Mutating a nanobody against a mechanosensitive ion channel family protein

The target is a mechanosensitive ion channel family protein from Planctomycetota, possibly just one domain of it.

Target sequence: MKQEEIINLVQQKLDMHQPKDYRLDVEPRSVRQEQDWWFVGVKPSTAGIRRYSYYDVMAQVSREIEDQCGVNITLVPPPSGVRRKD

Starting nanobody, numbered sequentially along the chain: QVQLQESGGGLVQAGGSLRLSCAASGSVSIILLAGWYRQAPGKEREFVAGIKLAGQTDYADSVKGRFTISRDNAKNTVYLQMNSLKPEDTAVYYCAVALEFTRTGNLRSERAYNYWGQGTQVTVSS

Here is the predicted structure of the unmutated complex.
């Protein structure tokens, strides 16, 4: 699978589970593959978001993608400090 | 609009082989799940084989070792290679795909698929 395909797949599933008061979006620069496993960074649109609700949505999206598509994937928060595009 | 076109059916003698194809066209981004089902006259439609986006497969016990499902993502096409055909394989074969997330990824569940083909006849003579 191509990285762009993974990004689109994850964003589509996130859009089915978006929180009421903010959005969760894939951070494209945080996507990496280790062997047959994908790690995809997800960032909330606003600061101050409750950590528990944020992690629960990511875990659910990961499980549903694995169950429904067979893709080995884990959604993660991005590292502290988002890397620059350039 | 999405269209599924099945092909490769026909008449074959017992012990022969056929290769079914199912091409998805129209507004197709990626096939998440694909499956083949069959229905013989007077019987309920039954699962034959299925494949997930990442390549995991499942087969009905009656076809294991004889049938192989595969996919070509670049062509949005799913294949069923049928070897060692028996008269009891005679049926209309239906292609099914999920192009969008559904309630389940269970390949054996008809609810996993949101598009179905019209079917292609396979007839195996003695």

All structures and binding outcomes here are computed, not measured.

Round 1 tests F101T, and this variant's predicted binding strength shrinks sharply from that of the starting design. Phe101, in the binder's CDR3, rests against the target's Leu9, Gln12, Lys13, Met16, Ile65, Gln68 and Cys69. With threonine there, the complex cannot be modelled reliably. A small polar side chain probably makes a poor substitute for a ring that covers so much helical surface. Phe101 stays.

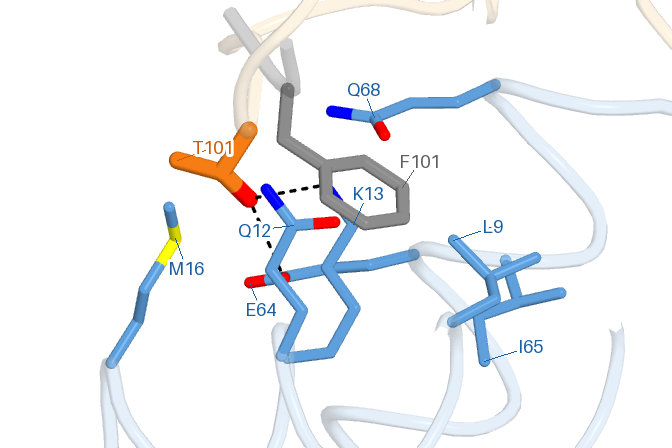
F101T beside the target's Leu9, Lys13, Ile65 and Gln68, with the old side chain in gray, the new one in orange and target residues in blue. Here and below, any dashes link polar atoms that lie close in one sampled model; only those that persist from model to model count as bonds in the text.

Round 2 compares L33R with the starting design, and binding is predicted to be stronger. Leu33, in CDR1, only grazes the target's Gln68. Arginine lies against that residue and hydrogen-bonds to both its side chain and its backbone. Its length and hydrogen-bond donors seem well matched to this polar spot. The L33R variant becomes the best design so far.

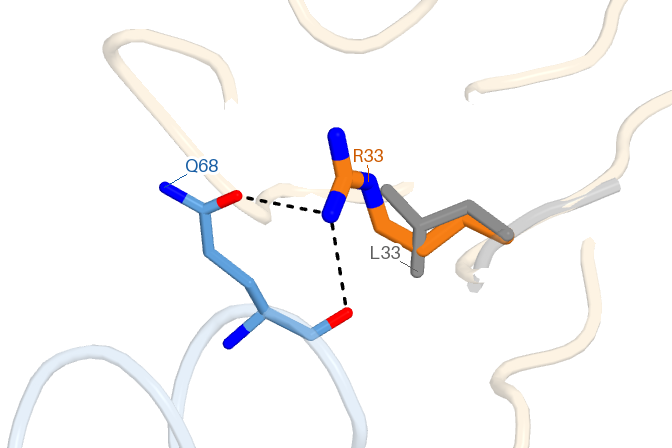
L33R with the target's Gln68.

In round 3, swapping R33D into the best design so far greatly impairs predicted binding. Arginine's bonds to the target's Gln68 give way to a complex with no dependable placement. Aspartate is short and cannot donate a hydrogen bond to a backbone carbonyl, which may explain the loss. Arg33 is kept.

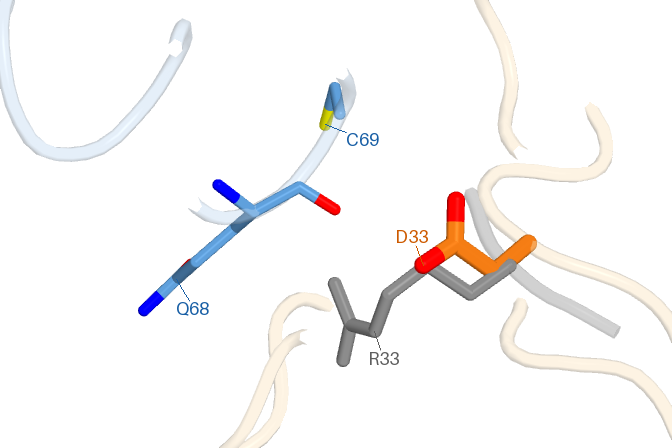
R33D near the target's Gln68 and Cys69.

Should round 4's G105D be adopted, the target is expected to be held more weakly. Gly105, in CDR3, only brushes the target's Asp67 and Gln68. Aspartate presses against both, while the binder's Phe101 loses touch with the target's Gln12. The added contact puts like charges close together, a plausible cost, and the loop may also need glycine's flexibility. The mutation is dropped.

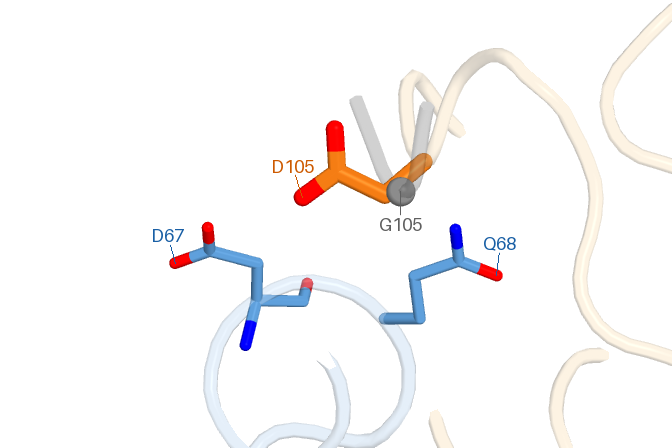
G105D beside the target's Asp67 and Gln68.

For the F101A variant in round 5, computed binding strength falls. Of the broad patch that phenylalanine covers, alanine reaches only the target's Lys13 and Met16, so lost nonpolar contact is the likely cause. Yet alanine does less harm than the larger threonine, a difference the contacts do not explain. Phe101 remains.

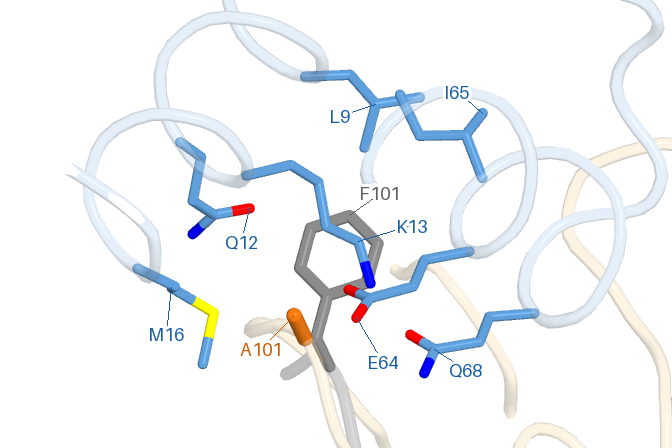
F101A with target residues including Leu9, Lys13, Met16 and Ile65.

Round 6 sets I30S/E100K against the best design so far, and the prediction is stronger binding. In CDR1, Ile30 hardly meets the target's Glu5, whereas serine hydrogen-bonds to it, as suits a hydroxyl beside a carboxylate. Position 100, in CDR3, makes no lasting contact as glutamate or lysine, though a positive charge might suit the target's acidic residues from a distance. The binder's Lys52 also gains contact with the target's Gly70. Neither mutation can be credited alone, and both are carried forward.

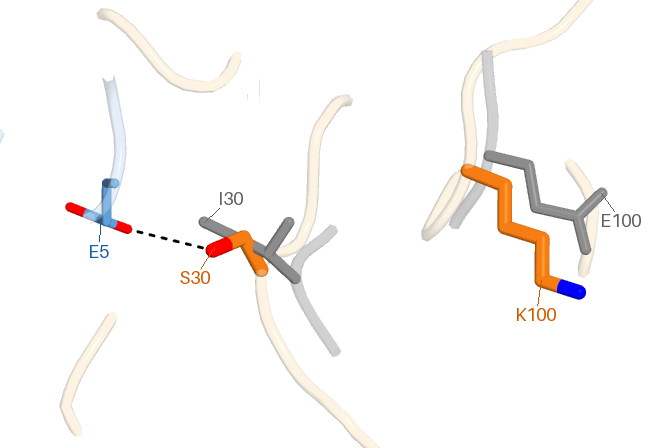
I30S/E100K with the target's Glu5.

Introduced in round 7, S30A/L32Q severely impairs modelled binding. Alanine removes the hydroxyl that bonds to the target's Glu5, and glutamine puts a polar amide where CDR1's Leu32 leans on the target's Cys69. No trustworthy arrangement of the complex emerges. Either change could be responsible, and neither is kept.

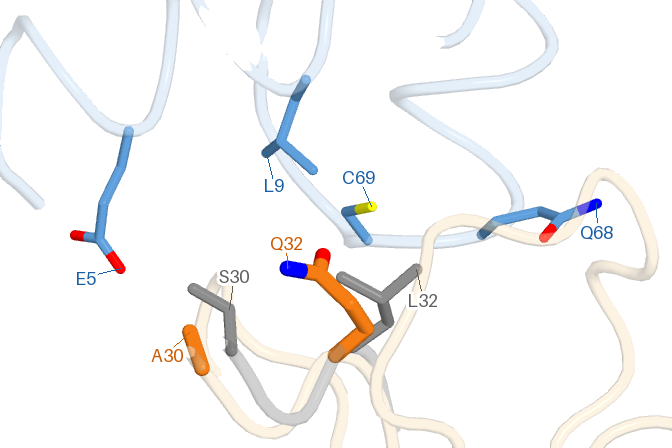
S30A/L32Q overlaid on the earlier design's pose, near the target's Glu5, Leu9 and Cys69.

If R33N/T102D is adopted in round 8, the predicted hold on the target loosens. Asn33 still bonds to the backbone of the target's Gln68 but lacks arginine's other contacts with it. In CDR3, Thr102 has a backbone hydrogen bond to that same glutamine, which Asp102 scarcely reaches.

The rest of the interface shifts too. The binder's Leu53 meets the target's Leu9, and the backbones of its Lys100 and Phe101 bond to the target's Gln68 and Lys13, respectively. However, the binder loses Ser30's bond to Glu5, Lys52's contact with Gly70 and Leu53's backbone bond to Cys69. The new contacts apparently fail to compensate, and the pair is discarded.

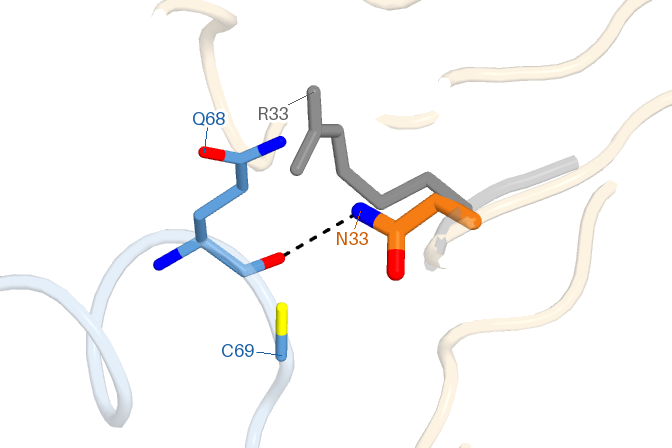
R33N beside the target's Gln68 and Cys69.

For round 9's R33G/A54P variant, predicted binding strength drops steeply. Glycine removes the side chain that engages the target's Gln68. Ala54, in CDR2, sits against the target's Gly70 and Val71 and forms a backbone-to-backbone hydrogen bond with Cys69. Proline has no backbone NH and restricts the loop's shape, so it could disrupt that pairing. The variant has no convincing bound position, leaving each mutation's share unknown. Both are set aside.

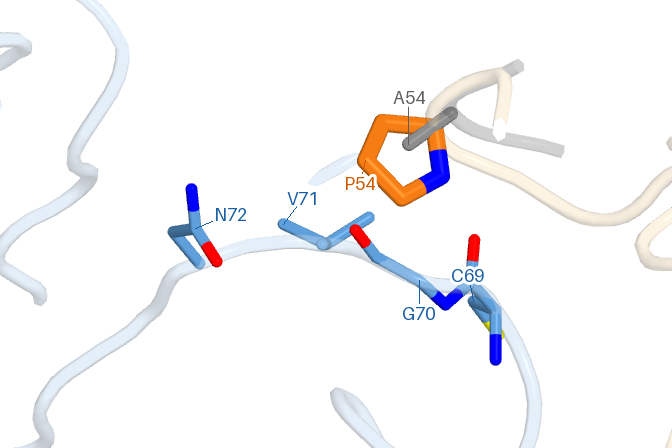
A54P overlaid on the earlier design's pose, beside the target's Cys69, Gly70 and Val71.

Round 10 weighs L53M against the best design so far, and computed binding is stronger. Leu53, in CDR2, touches the target's Met1 and Cys69 and pairs with the backbone of Cys69. Methionine preserves all this and extends to the target's Glu5 and Leu9, while the binder's Leu32 also picks up Leu9. A longer, flexible, nonpolar chain seems to fill the space beside this helix better. L53M is carried forward.

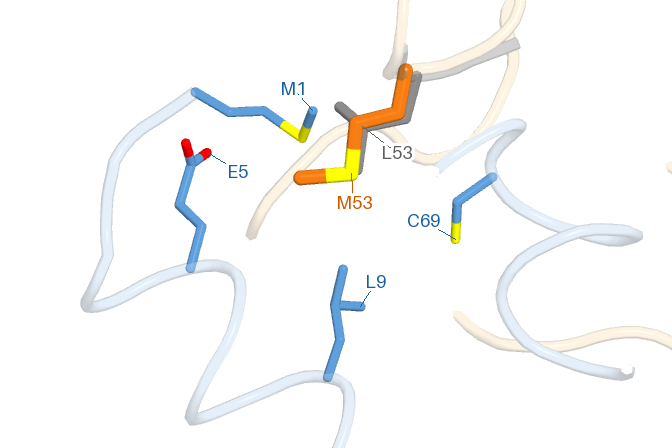
L53M among the target's Met1, Glu5, Leu9 and Cys69.

Swapped in during round 11, F101Q is predicted to impair binding greatly. Phe101 now lies against the target's Leu9, Lys13, Ile65 and Gln68, but with glutamine the binder cannot be placed with any assurance. Glutamine has reach, yet its amide presumably suits the leucine and isoleucine poorly. Phe101 is retained.

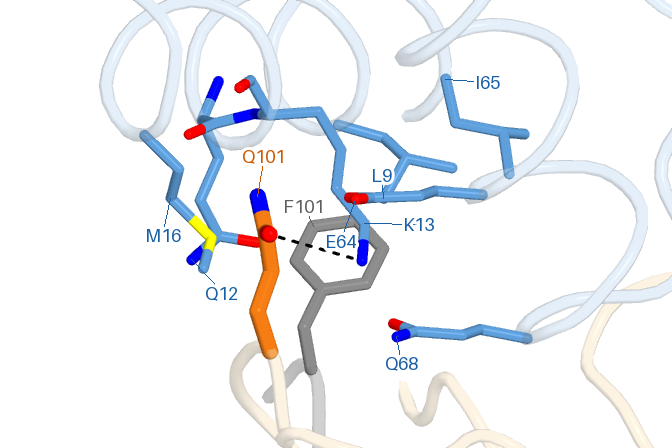
F101Q near the target's Leu9, Lys13, Ile65 and Gln68.

Should R33A/T104D be adopted in round 12, the target is expected to be held far more weakly. Ala33 only skims the target's Gln68, without arginine's hydrogen bonds. Thr104, in CDR3, is marginally in touch with the target's Asp67 and Gln68, and aspartate makes no consistent contact, perhaps repelled by Asp67. The binder's Phe101 trades the target's Ile65 for Gln12 and Cys69, adding a backbone bond to Gln12. Either mutation may contribute, and both are rejected.

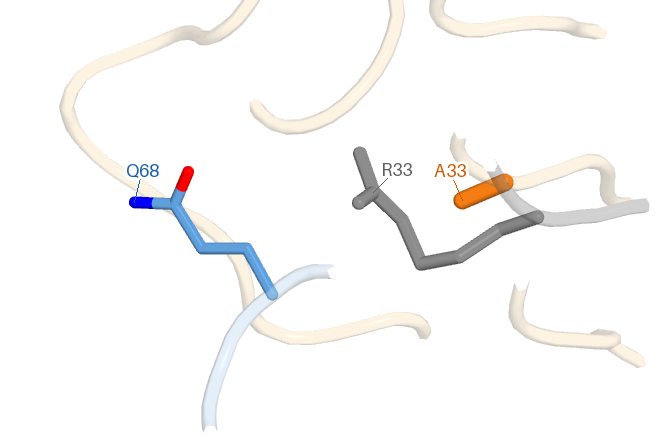
R33A with the target's Gln68.

For the A54V variant in round 13, modelled binding strength declines. Valine keeps alanine's backbone bond to the target's Cys69 and its contacts with Gly70 and Val71. The visible cost falls on a CDR2 neighbor, Gln56, which loses both its hydrogen bond and its close contact with the target's Gly70. The branched side chain may nudge the loop aside. Although the binder's Phe101 regains the target's Gln12, Ala54 stays.

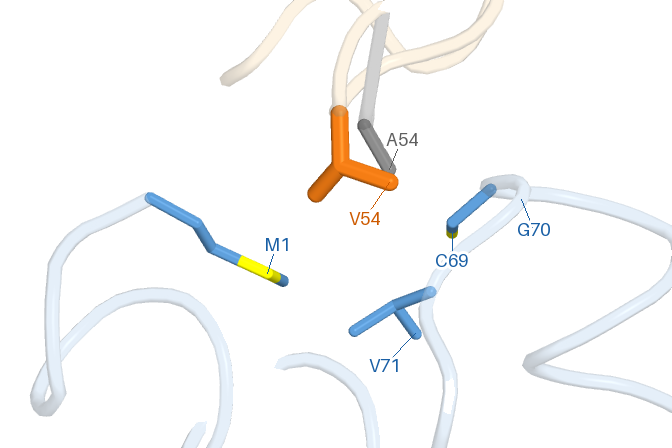
A54V beside the target's Cys69, Gly70 and Val71.

Round 14 compares F101R with the best design so far, and predicted binding is far weaker. The ring's contacts with the target's Leu9, Lys13, Ile65 and Gln68 give way to an unresolved binding mode. Arginine is large, but it would bring a positive charge to a partly nonpolar patch beside Lys13. Bulk alone seems insufficient, and Phe101 is kept.

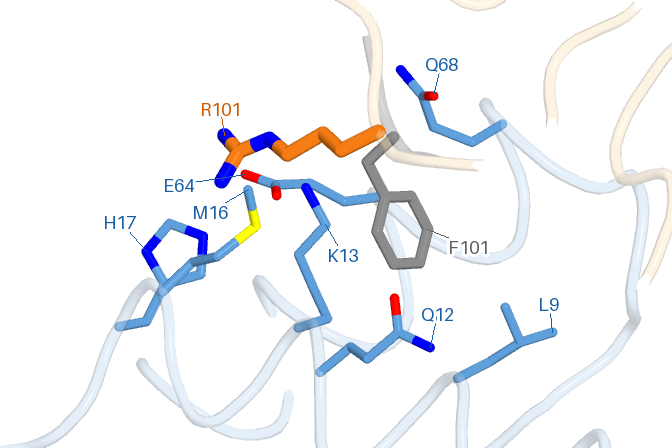
F101R overlaid on the earlier design's pose, near the target's Leu9, Gln12, Lys13 and Met16.

Placed in the best design so far, round 15's S30R strongly impairs computed binding. Arginine might seem a natural partner for the target's Glu5, but it gives up serine's bond there, touching Leu9 and hydrogen-bonding to Gln12 instead. Meanwhile, the binder's Leu32, Met53 and Phe101 lose the target's Leu9, Glu5 and Ile65, respectively. The long side chain appears to unsettle its neighbors, so Ser30 remains.

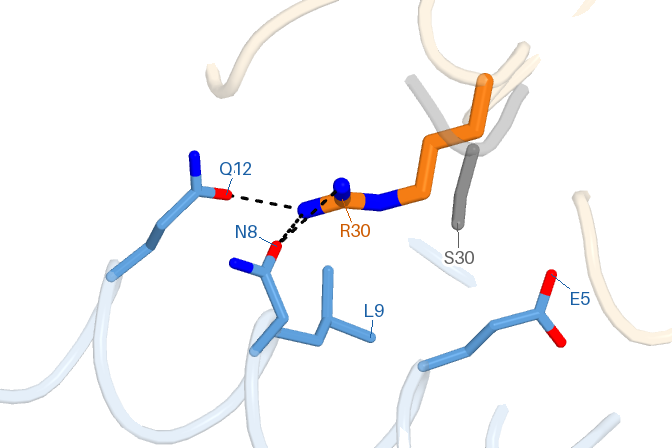
S30R with the target's Glu5, Asn8, Leu9 and Gln12.

If round 16's L32H is adopted, the predicted grip on the target is much weaker. Leu32 nestles against the target's Leu9 and Cys69, whereas the histidine variant yields no credible complex. A rigid, polar ring probably fits this nonpolar spot badly, consistent with the earlier variant containing glutamine here. Leu32 stays.

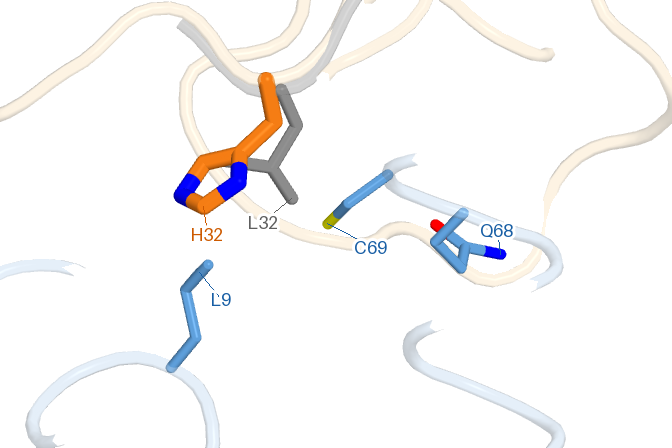
L32H overlaid on the earlier design's pose, near the target's Leu9, Gln68 and Cys69.

For the R33I variant in round 17, predicted binding strength shrinks markedly. Isoleucine cannot form arginine's hydrogen bonds and makes only glancing contact with the target's Gln68. The binder's Phe101 shifts as in round 12, from the target's Ile65 toward Gln12 and Cys69, and its Met53 loses the target's Glu5. This single mutation suggests that Arg33 also helps seat the other loops, and arginine is retained.

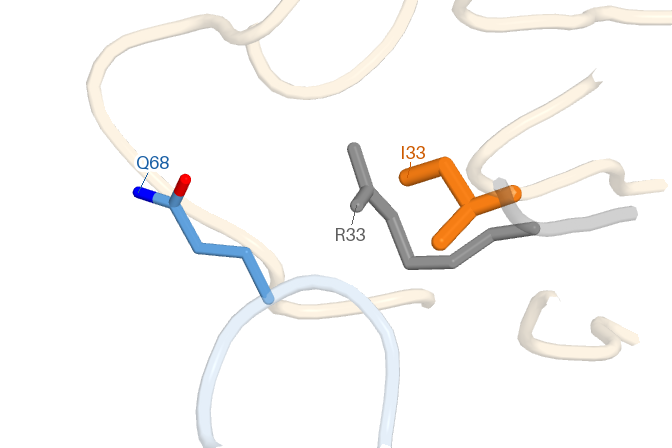
R33I with the target's Gln68.

Round 18 sets F101L/T102R against the best design so far, and the prediction is much weaker binding. Leu101 keeps the target's Leu9, Lys13 and Gln68 and adds contact and a backbone bond with Gln12, but misses Ile65. Arg102 keeps threonine's backbone bond to the target's Gln68 and adds one to Lys13. The binder's Met53, however, loses the target's Glu5 and Leu9. Extra hydrogen bonds seem not to repay the lost packing, though the two mutations cannot be judged separately. Neither is kept.

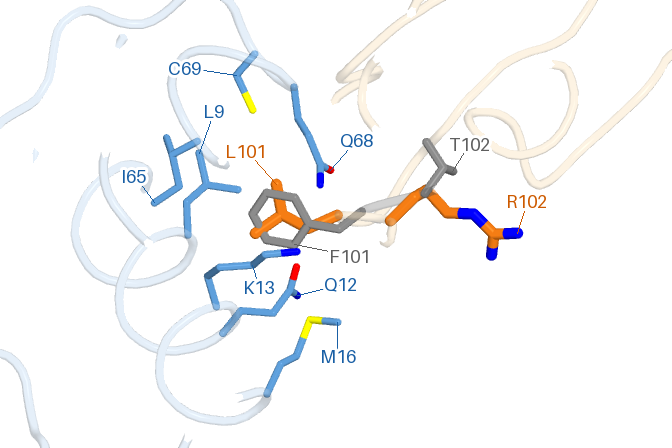
F101L/T102R with target residues including Leu9, Gln12, Lys13, Ile65 and Gln68.

The best design overall comes from round 10 and carries I30S/L33R/L53M/E100K. It is predicted to bind far more strongly than the starting nanobody, with moderate confidence in the modelled interface.

Final sequence: QVQLQESGGGLVQAGGSLRLSCAASGSVSSILRAGWYRQAPGKEREFVAGIKMAGQTDYADSVKGRFTISRDNAKNTVYLQMNSLKPEDTAVYYCAVALKFTRTGNLRSERAYNYWGQGTQVTVSS

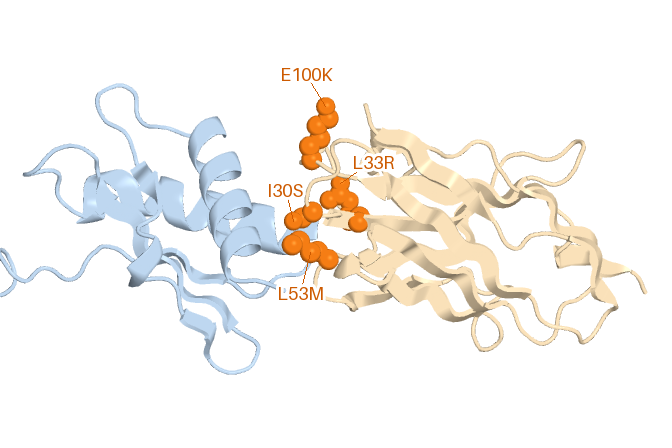
The whole final complex, with the target in pale blue, the binder in pale orange and side chains that differ from the start as orange spheres.

For this target, the predictions favor a nonpolar core flanked by well-placed hydrogen bonds. The core needs the binder's aromatic Phe101 against the target's Leu9, Lys13, Ile65 and Gln68, its aliphatic Leu32 against Leu9 and Cys69, and its flexible Met53 reaching Met1, Glu5, Leu9 and Cys69. Around these, the models prefer a long hydrogen-bond donor, Arg33, for the target's Gln68, and a small polar residue, Ser30, for its Glu5. Lys100 comes with that serine, but its own value is untested.

The target's backbone from Asp67 to Gly70 supplies much of the remaining interface, bonding to the binder's Lys52, Met53, Ala54 and Gln56, while the backbones of the binder's Thr102 and Gly105 bond to Gln68 and Asp67, respectively. Small residues are favored at binder positions 54 and 105. The predictions argue against small, polar or charged replacements at 101, polar groups at 32, short or nonpolar side chains at 33, arginine at 30, and acidic residues facing the target's Asp67. They also discourage adding contacts at the expense of the packing around the target's Leu9 and Ile65.